Design review of a minibinder against a Sulfolobaceae conjugal transfer protein

The target is a conjugal transfer protein from Sulfolobaceae, possibly a single domain of it.

Target sequence: MDNVYDYILALLKVAREENAEVTATKLQKIFFLLEKEEGVDLGLGFEPWLFGPYSKLLQDHINALIDLGTVDVEEEEVKDVVSGMTIGIKRKYVVTDNAKIANVKEDVIQFFKAWVTKSREEILTYVYRRYPDYTSFSVIRDKLTSSPP

Starting binder: MKEAAEIYLDLLRREYKEQGDPTGLTKAAIRATEELLNGEITPDEALEIVLKALNKASEDKEFKEVMAEEFKKVFDFIKKQ

However plausible, all structures and binding effects here are predictions, not measurements.

The likely effect of Arg14→Glu + Glu70→Asp on the starting binder is that predicted binding gets neither stronger nor weaker. Glu14 still rests on the target's Trp49 and removes a positive charge near its Lys143. The shorter Asp70 retains target Tyr128 and Ser136 but loses hydrogen bonds to Thr135 and the nearby backbone. Gain and loss may cancel, and the starting design remains the incumbent.

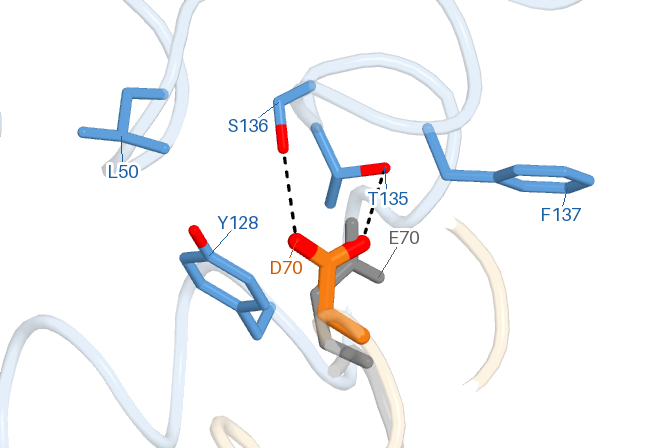
Glu70→Asp near target Tyr128, Thr135 and Ser136, with the old side chain gray, the new one orange and target residues blue. The close-ups each come from a single predicted structure, whose polar contacts are dashed; the text counts only contacts that most of the models share.

Our model suggests that Leu11→Gly + Glu70→Asp enhances recognition of the target. Gly11, in the first helix, gives up leucine's contact with target Val139, while Asp70 now hydrogen-bonds to both Thr135 and Ser136. The binder's Glu18 also reaches target Tyr54, and its Val74 reaches Ser136. The helices may seat better, though neither replacement is isolated. This mutant becomes the incumbent.

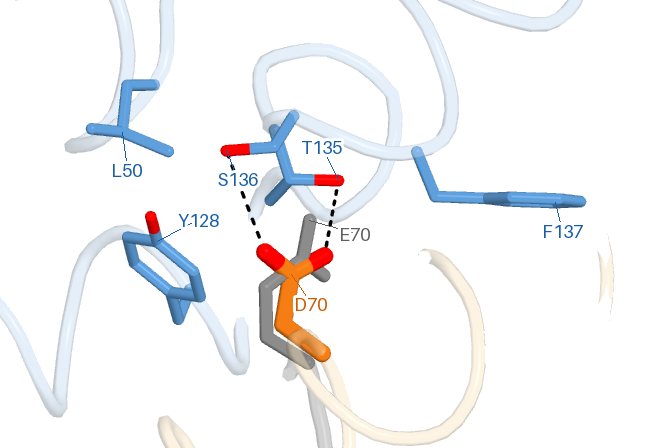
Glu70→Asp beside target Tyr128, Thr135, Ser136 and Phe137.

With Pro22→Asp + Lys27→Asn, binding rises sharply, per model. In the loop after the first helix, Asp22 keeps proline's contacts with target Lys90 and Arg120 and adds a salt bridge to the arginine. Asn27 settles against target Ile87, which lysine only grazed, and the binder's Glu15 gains hydrogen bonds to the backbone of target Leu50 and Phe51. An acid plausibly suits this basic patch, although the credit is shared. Both replacements carry forward.

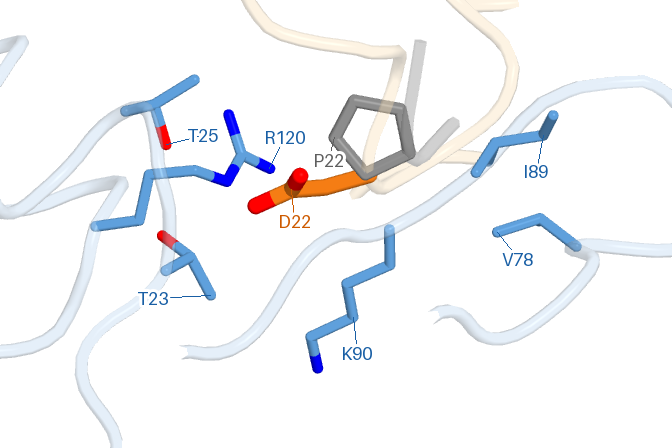
Pro22→Asp near target Lys90 and Arg120.

Should Thr23→Met + Asp60→Lys be adopted, the target is expected to be held far more weakly. Met23 lies against target Arg120 and Glu121, where threonine made little contact, and Lys60 touches Glu121 as aspartate did, without a salt bridge. The first helix loses contacts with target Ile140, Phe51 and the Leu50 backbone, so the added bulk may unsettle it. The incumbent stays.

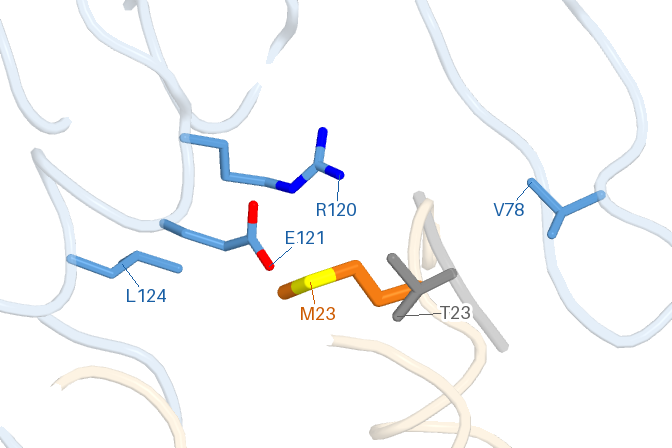
Thr23→Met beside target Arg120 and Glu121.

The likely effect of Glu62→Ala + Phe63→Asn, both in the fourth helix, is that predicted binding gets much weaker. Ala62 forfeits the salt bridge to target Arg129. Asn63 hydrogen-bonds to target Thr125 and the Glu121 backbone but loses the ring's packing on Leu124. The new bonds apparently cannot repay a lost charge pair and hydrophobic contact, and the mutant is dropped.

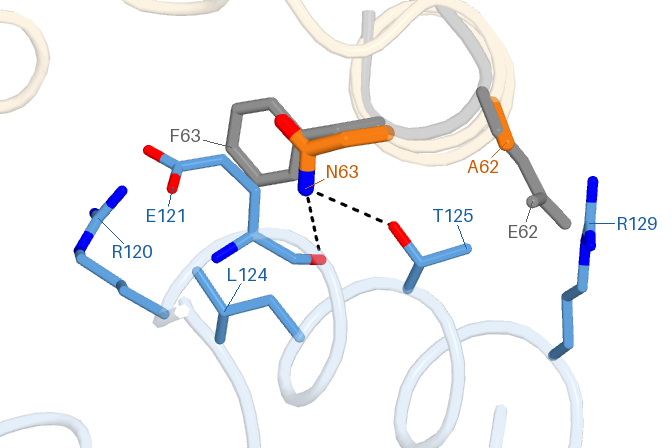
Glu62→Ala + Phe63→Asn facing target Glu121, Leu124, Thr125 and Arg129.

Our model suggests that Tyr8→Met + Asp70→Glu greatly hinders recognition. Met8 keeps target Ile140 but loses Leu50, and the binder's Glu15 withdraws from Trp49 and Leu50. Glu70 mostly trades a hydrogen bond to the target's Ser136 side chain for one to Thr135. The missing aromatic ring is a reasonable suspect, but not a proven one. Neither replacement is kept.

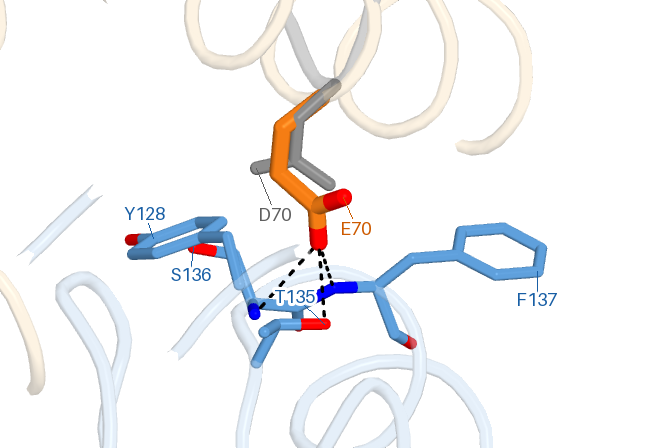
Asp70→Glu among target Tyr128, Thr135, Ser136 and Phe137.

With Gln19→His + Asp21→Ser, binding drops, per model. His19 stays on target Tyr54 and exchanges Thr25 for Ala24. Ser21 loses the backbone hydrogen bond to target Ile89 and the packing on Gly88, which probably loosens the loop from that strand. The incumbent stands.

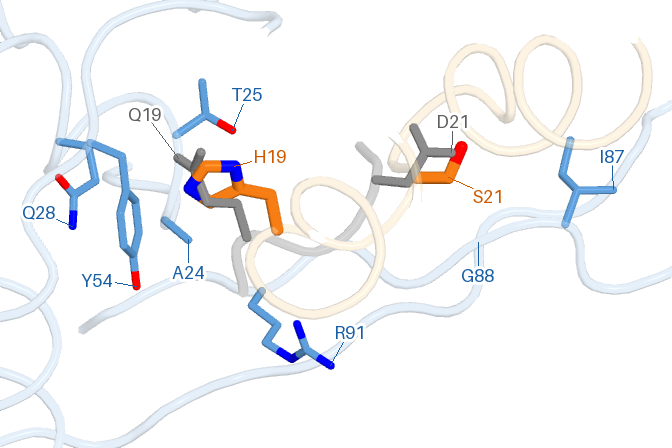
Gln19→His + Asp21→Ser near target Ala24, Thr25, Tyr54 and Gly88.

Should Glu18→Asp + Thr26→Pro be adopted, the predicted hold on the target will be far weaker. Asp18 keeps target Trp49 but loses Tyr54 and the backbone-mediated bond to Arg91. Pro26 touches target Phe51 as threonine did, yet lacks an amide hydrogen and may strain the second helix. A new salt bridge from binder Lys56 to target Asp80 does not rescue the mutant, which is discarded.

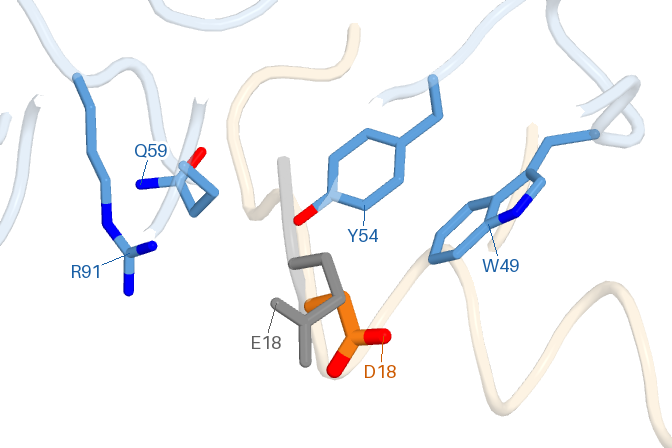
Glu18→Asp near target Trp49, Tyr54 and Arg91.

The likely effect of Gln19→Arg + Lys56→Arg is little change in predicted binding. Arg19 keeps target Tyr54, leaves Thr25 and hydrogen-bonds to the backbone of Gly52 and Pro53, but repulsion from nearby Lys29 may offset that gain. Position 56 goes from brushing target Asp80 to no lasting contact. The incumbent is retained.

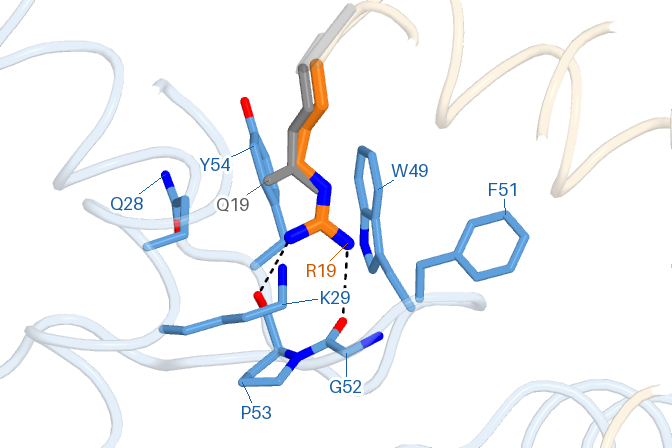
Gln19→Arg near target Lys29, Gly52, Pro53 and Tyr54.

Our model suggests that Glu18→Asp + Phe63→Trp strongly hinders recognition. This time Asp18 keeps target Tyr54 and Arg91 but loses Trp49; in neither mutant does the shorter acid span both rings. Trp63 meets the same target residues as phenylalanine, Glu121 and Leu124, while binder Leu12 and Glu15 lose contacts at target Phe51. Short reach or excess bulk could be responsible, and both replacements are set aside.

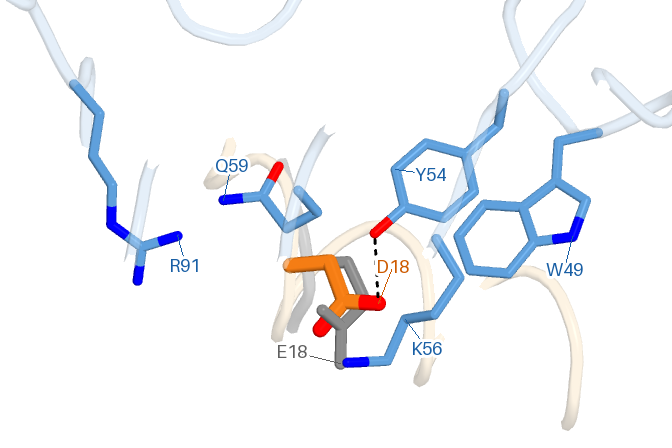
Glu18→Asp with target Trp49, Tyr54, Gln59 and Arg91.

With Gly24→Trp + Val66→Glu, binding falls steeply, per model. Trp24 gains packing on target Ile87, and Glu66 keeps valine's partners, Tyr128 and Arg129, adding a salt bridge to the latter. However, the binder shifts, and its Ile7 leaves target Ile140 and Lys143. The loop may need glycine's flexibility, or the tyrosine a nonpolar neighbor. The incumbent stays.

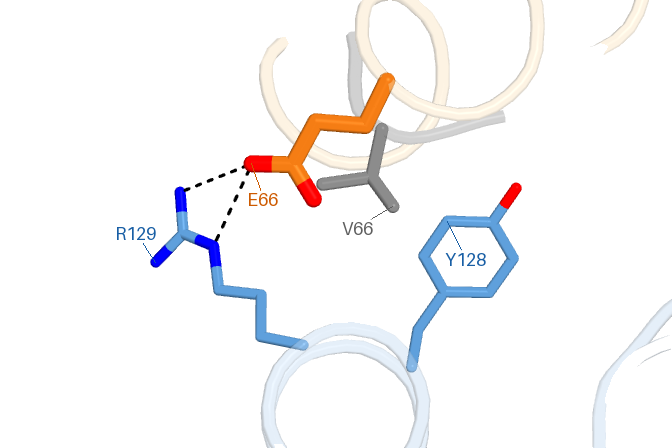
Val66→Glu against target Tyr128 and Arg129, with the old binder laid onto the new pose.

Should Ser58→Leu + Glu62→Phe be adopted, the target is predicted to be held much more weakly. Leu58 makes fuller contact with target Glu121, but Phe62 merely leans on Arg129, losing the salt bridge and Thr125. As with alanine at 62, removing the acid accompanies a large decline, though each mutant has a second replacement. This one is also dropped.

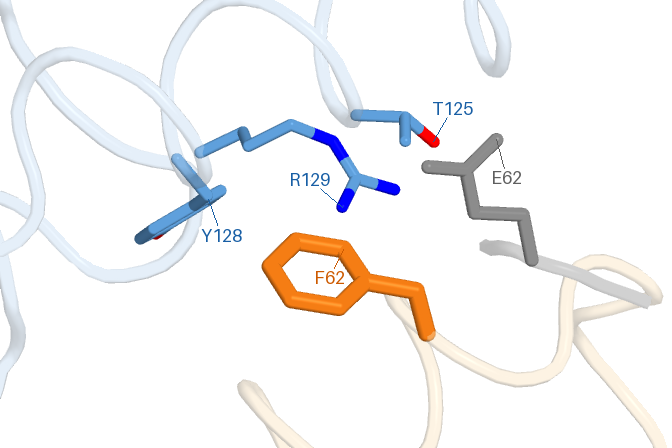
Glu62→Phe beside target Thr125, Tyr128 and Arg129.

The likely effect of Ile7→Val + Thr23→Asp is that predicted binding gets stronger. The smaller Val7 keeps target Lys143 and Leu144 but releases Ile140. Asp23 turns a marginal contact into a second salt bridge with target Arg120, and binder Asp22 gains a hydrogen bond to the target's own Thr23. The added charge pairing is the likelier explanation, though it is not tested alone. This mutant becomes the incumbent.

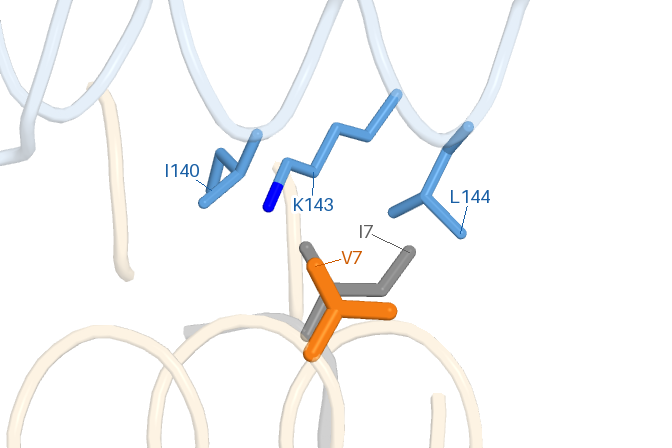
Ile7→Val near target Ile140, Lys143 and Leu144.

Our model suggests that Asp70→Glu + Phe77→Glu severely hinders recognition. Glu70 again hydrogen-bonds to target Thr135 in place of the Ser136 side chain. Phe77 covered target Phe137, Ile140, Arg141 and Leu144, whereas Glu77 touches only Phe137. A charge probably suits this largely hydrophobic surface poorly, and neither replacement is kept.

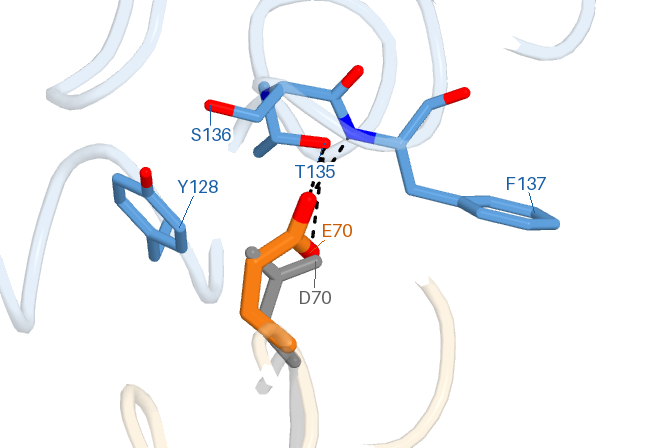
Asp70→Glu next to target Tyr128, Thr135, Ser136 and Phe137.

With Arg14→Phe + Tyr16→Trp, binding drops sharply, per model. Phe14 keeps target Trp49, adds Tyr54 and removes the charge near Lys143, but binder Glu18 loses Trp49, perhaps crowded out. Position 16 hardly touches the target with either ring, so any cost there may lie within the binder's fold. The incumbent stands.

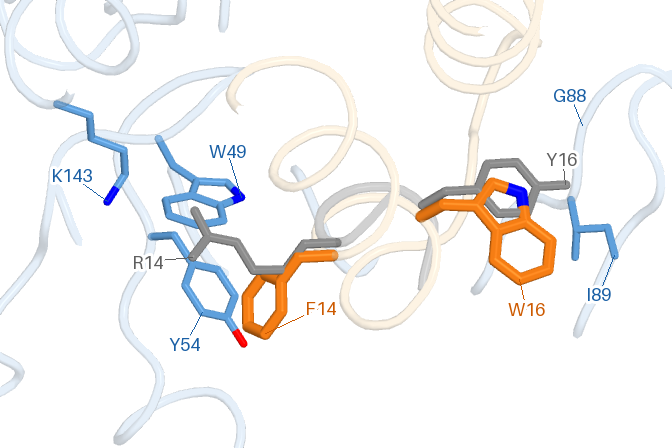
Arg14→Phe + Tyr16→Trp near target Trp49, Tyr54, Ile89 and Lys143.

Should Arg14→Gln + Phe77→Tyr be adopted, the modelled hold on the target will be far weaker. Gln14 still touches target Trp49, and Tyr77 keeps all of phenylalanine's partners, so their own contacts do not explain the decline. Elsewhere, binder Glu18 loses target Trp49 and its hydrogen bond to Tyr54, and binder Val7 loses Leu144. The mutant is discarded.

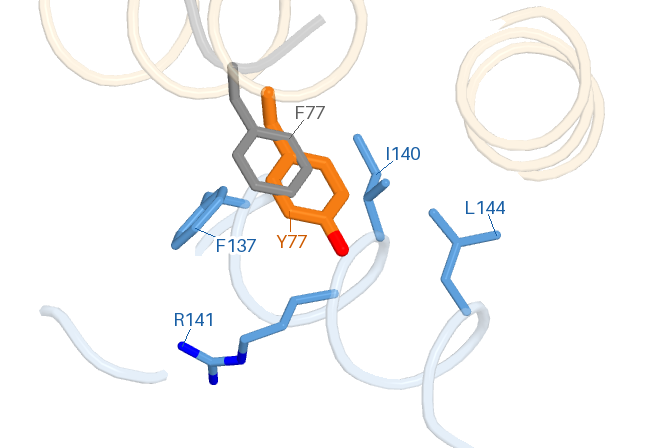
Phe77→Tyr against target Phe137, Ile140, Arg141 and Leu144.

The likely effect of Asp22→Tyr + Asp23→Asn is that predicted binding gets much weaker. Both salt bridges to target Arg120 disappear, as do the hydrogen bonds to target Thr23 and Thr25. Tyr22 reaches toward target Phe51, Glu121 and Leu124 instead, Asn23 makes little contact, and binder Lys17 and Glu18 lose their backbone bonds to target Arg91. The acids appear to anchor this loop, and they stay.

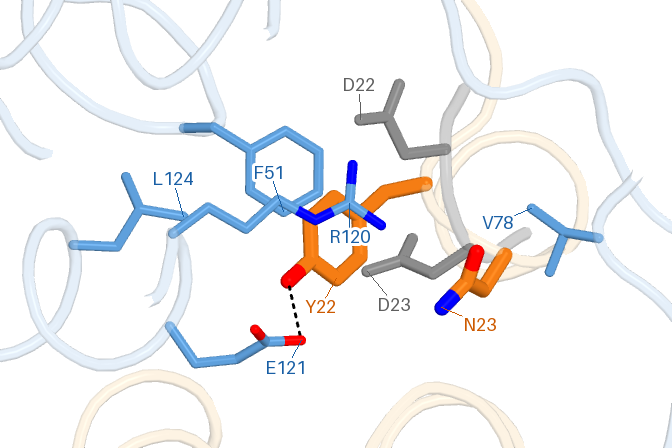
Asp22→Tyr + Asp23→Asn near target Phe51, Arg120, Glu121 and Leu124, with the old binder laid onto the new pose.

The best design overall carries Ile7→Val + Leu11→Gly + Pro22→Asp + Thr23→Asp + Lys27→Asn + Glu70→Asp. It is predicted to bind far better than the start, with a confidently modelled interface.

Final binder: MKEAAEVYLDGLRREYKEQGDDDGLTNAAIRATEELLNGEITPDEALEIVLKALNKASEDKEFKEVMAEDFKKVFDFIKKQ

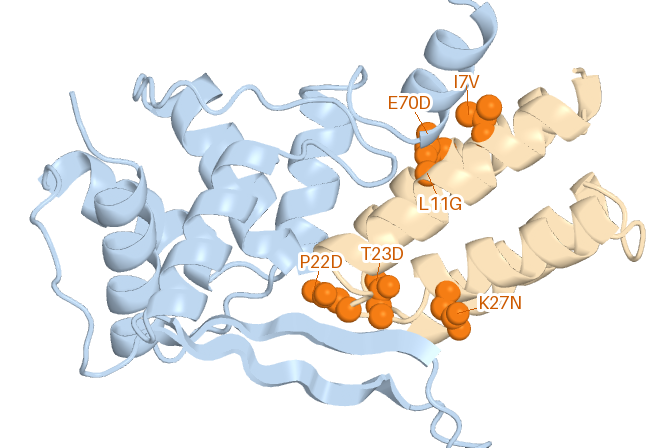
The final complex, with the target pale blue, the binder pale orange and side chains that differ from the start as orange spheres.

Because replacements come in pairs, preferences at single positions are inferences. The predictions favor acids facing the target's arginines: binder Asp22 and Asp23 at Arg120, and Glu62 at Arg129. They also favor hydrophobic cover, with binder Tyr8 on target Leu50 and Ile140, Phe63 on Leu124, Val66 on Tyr128, and Phe77 across Phe137, Ile140 and Leu144.

Among polar contacts, the favored arrangement has binder Glu15 bonded to the target's Leu50 and Phe51 backbone, the long Glu18 spanning Trp49 and Tyr54, Asp21 pairing its backbone with Ile89, and the short Asp70 bonded around Ser136. Small residues are accommodated at binder positions 7 and 11. The predictions argue against neutralizing the anchoring acids, putting polar side chains at 63 or 77, and adding bulk at 22 through 24, even when the replacement brings new contacts of its own.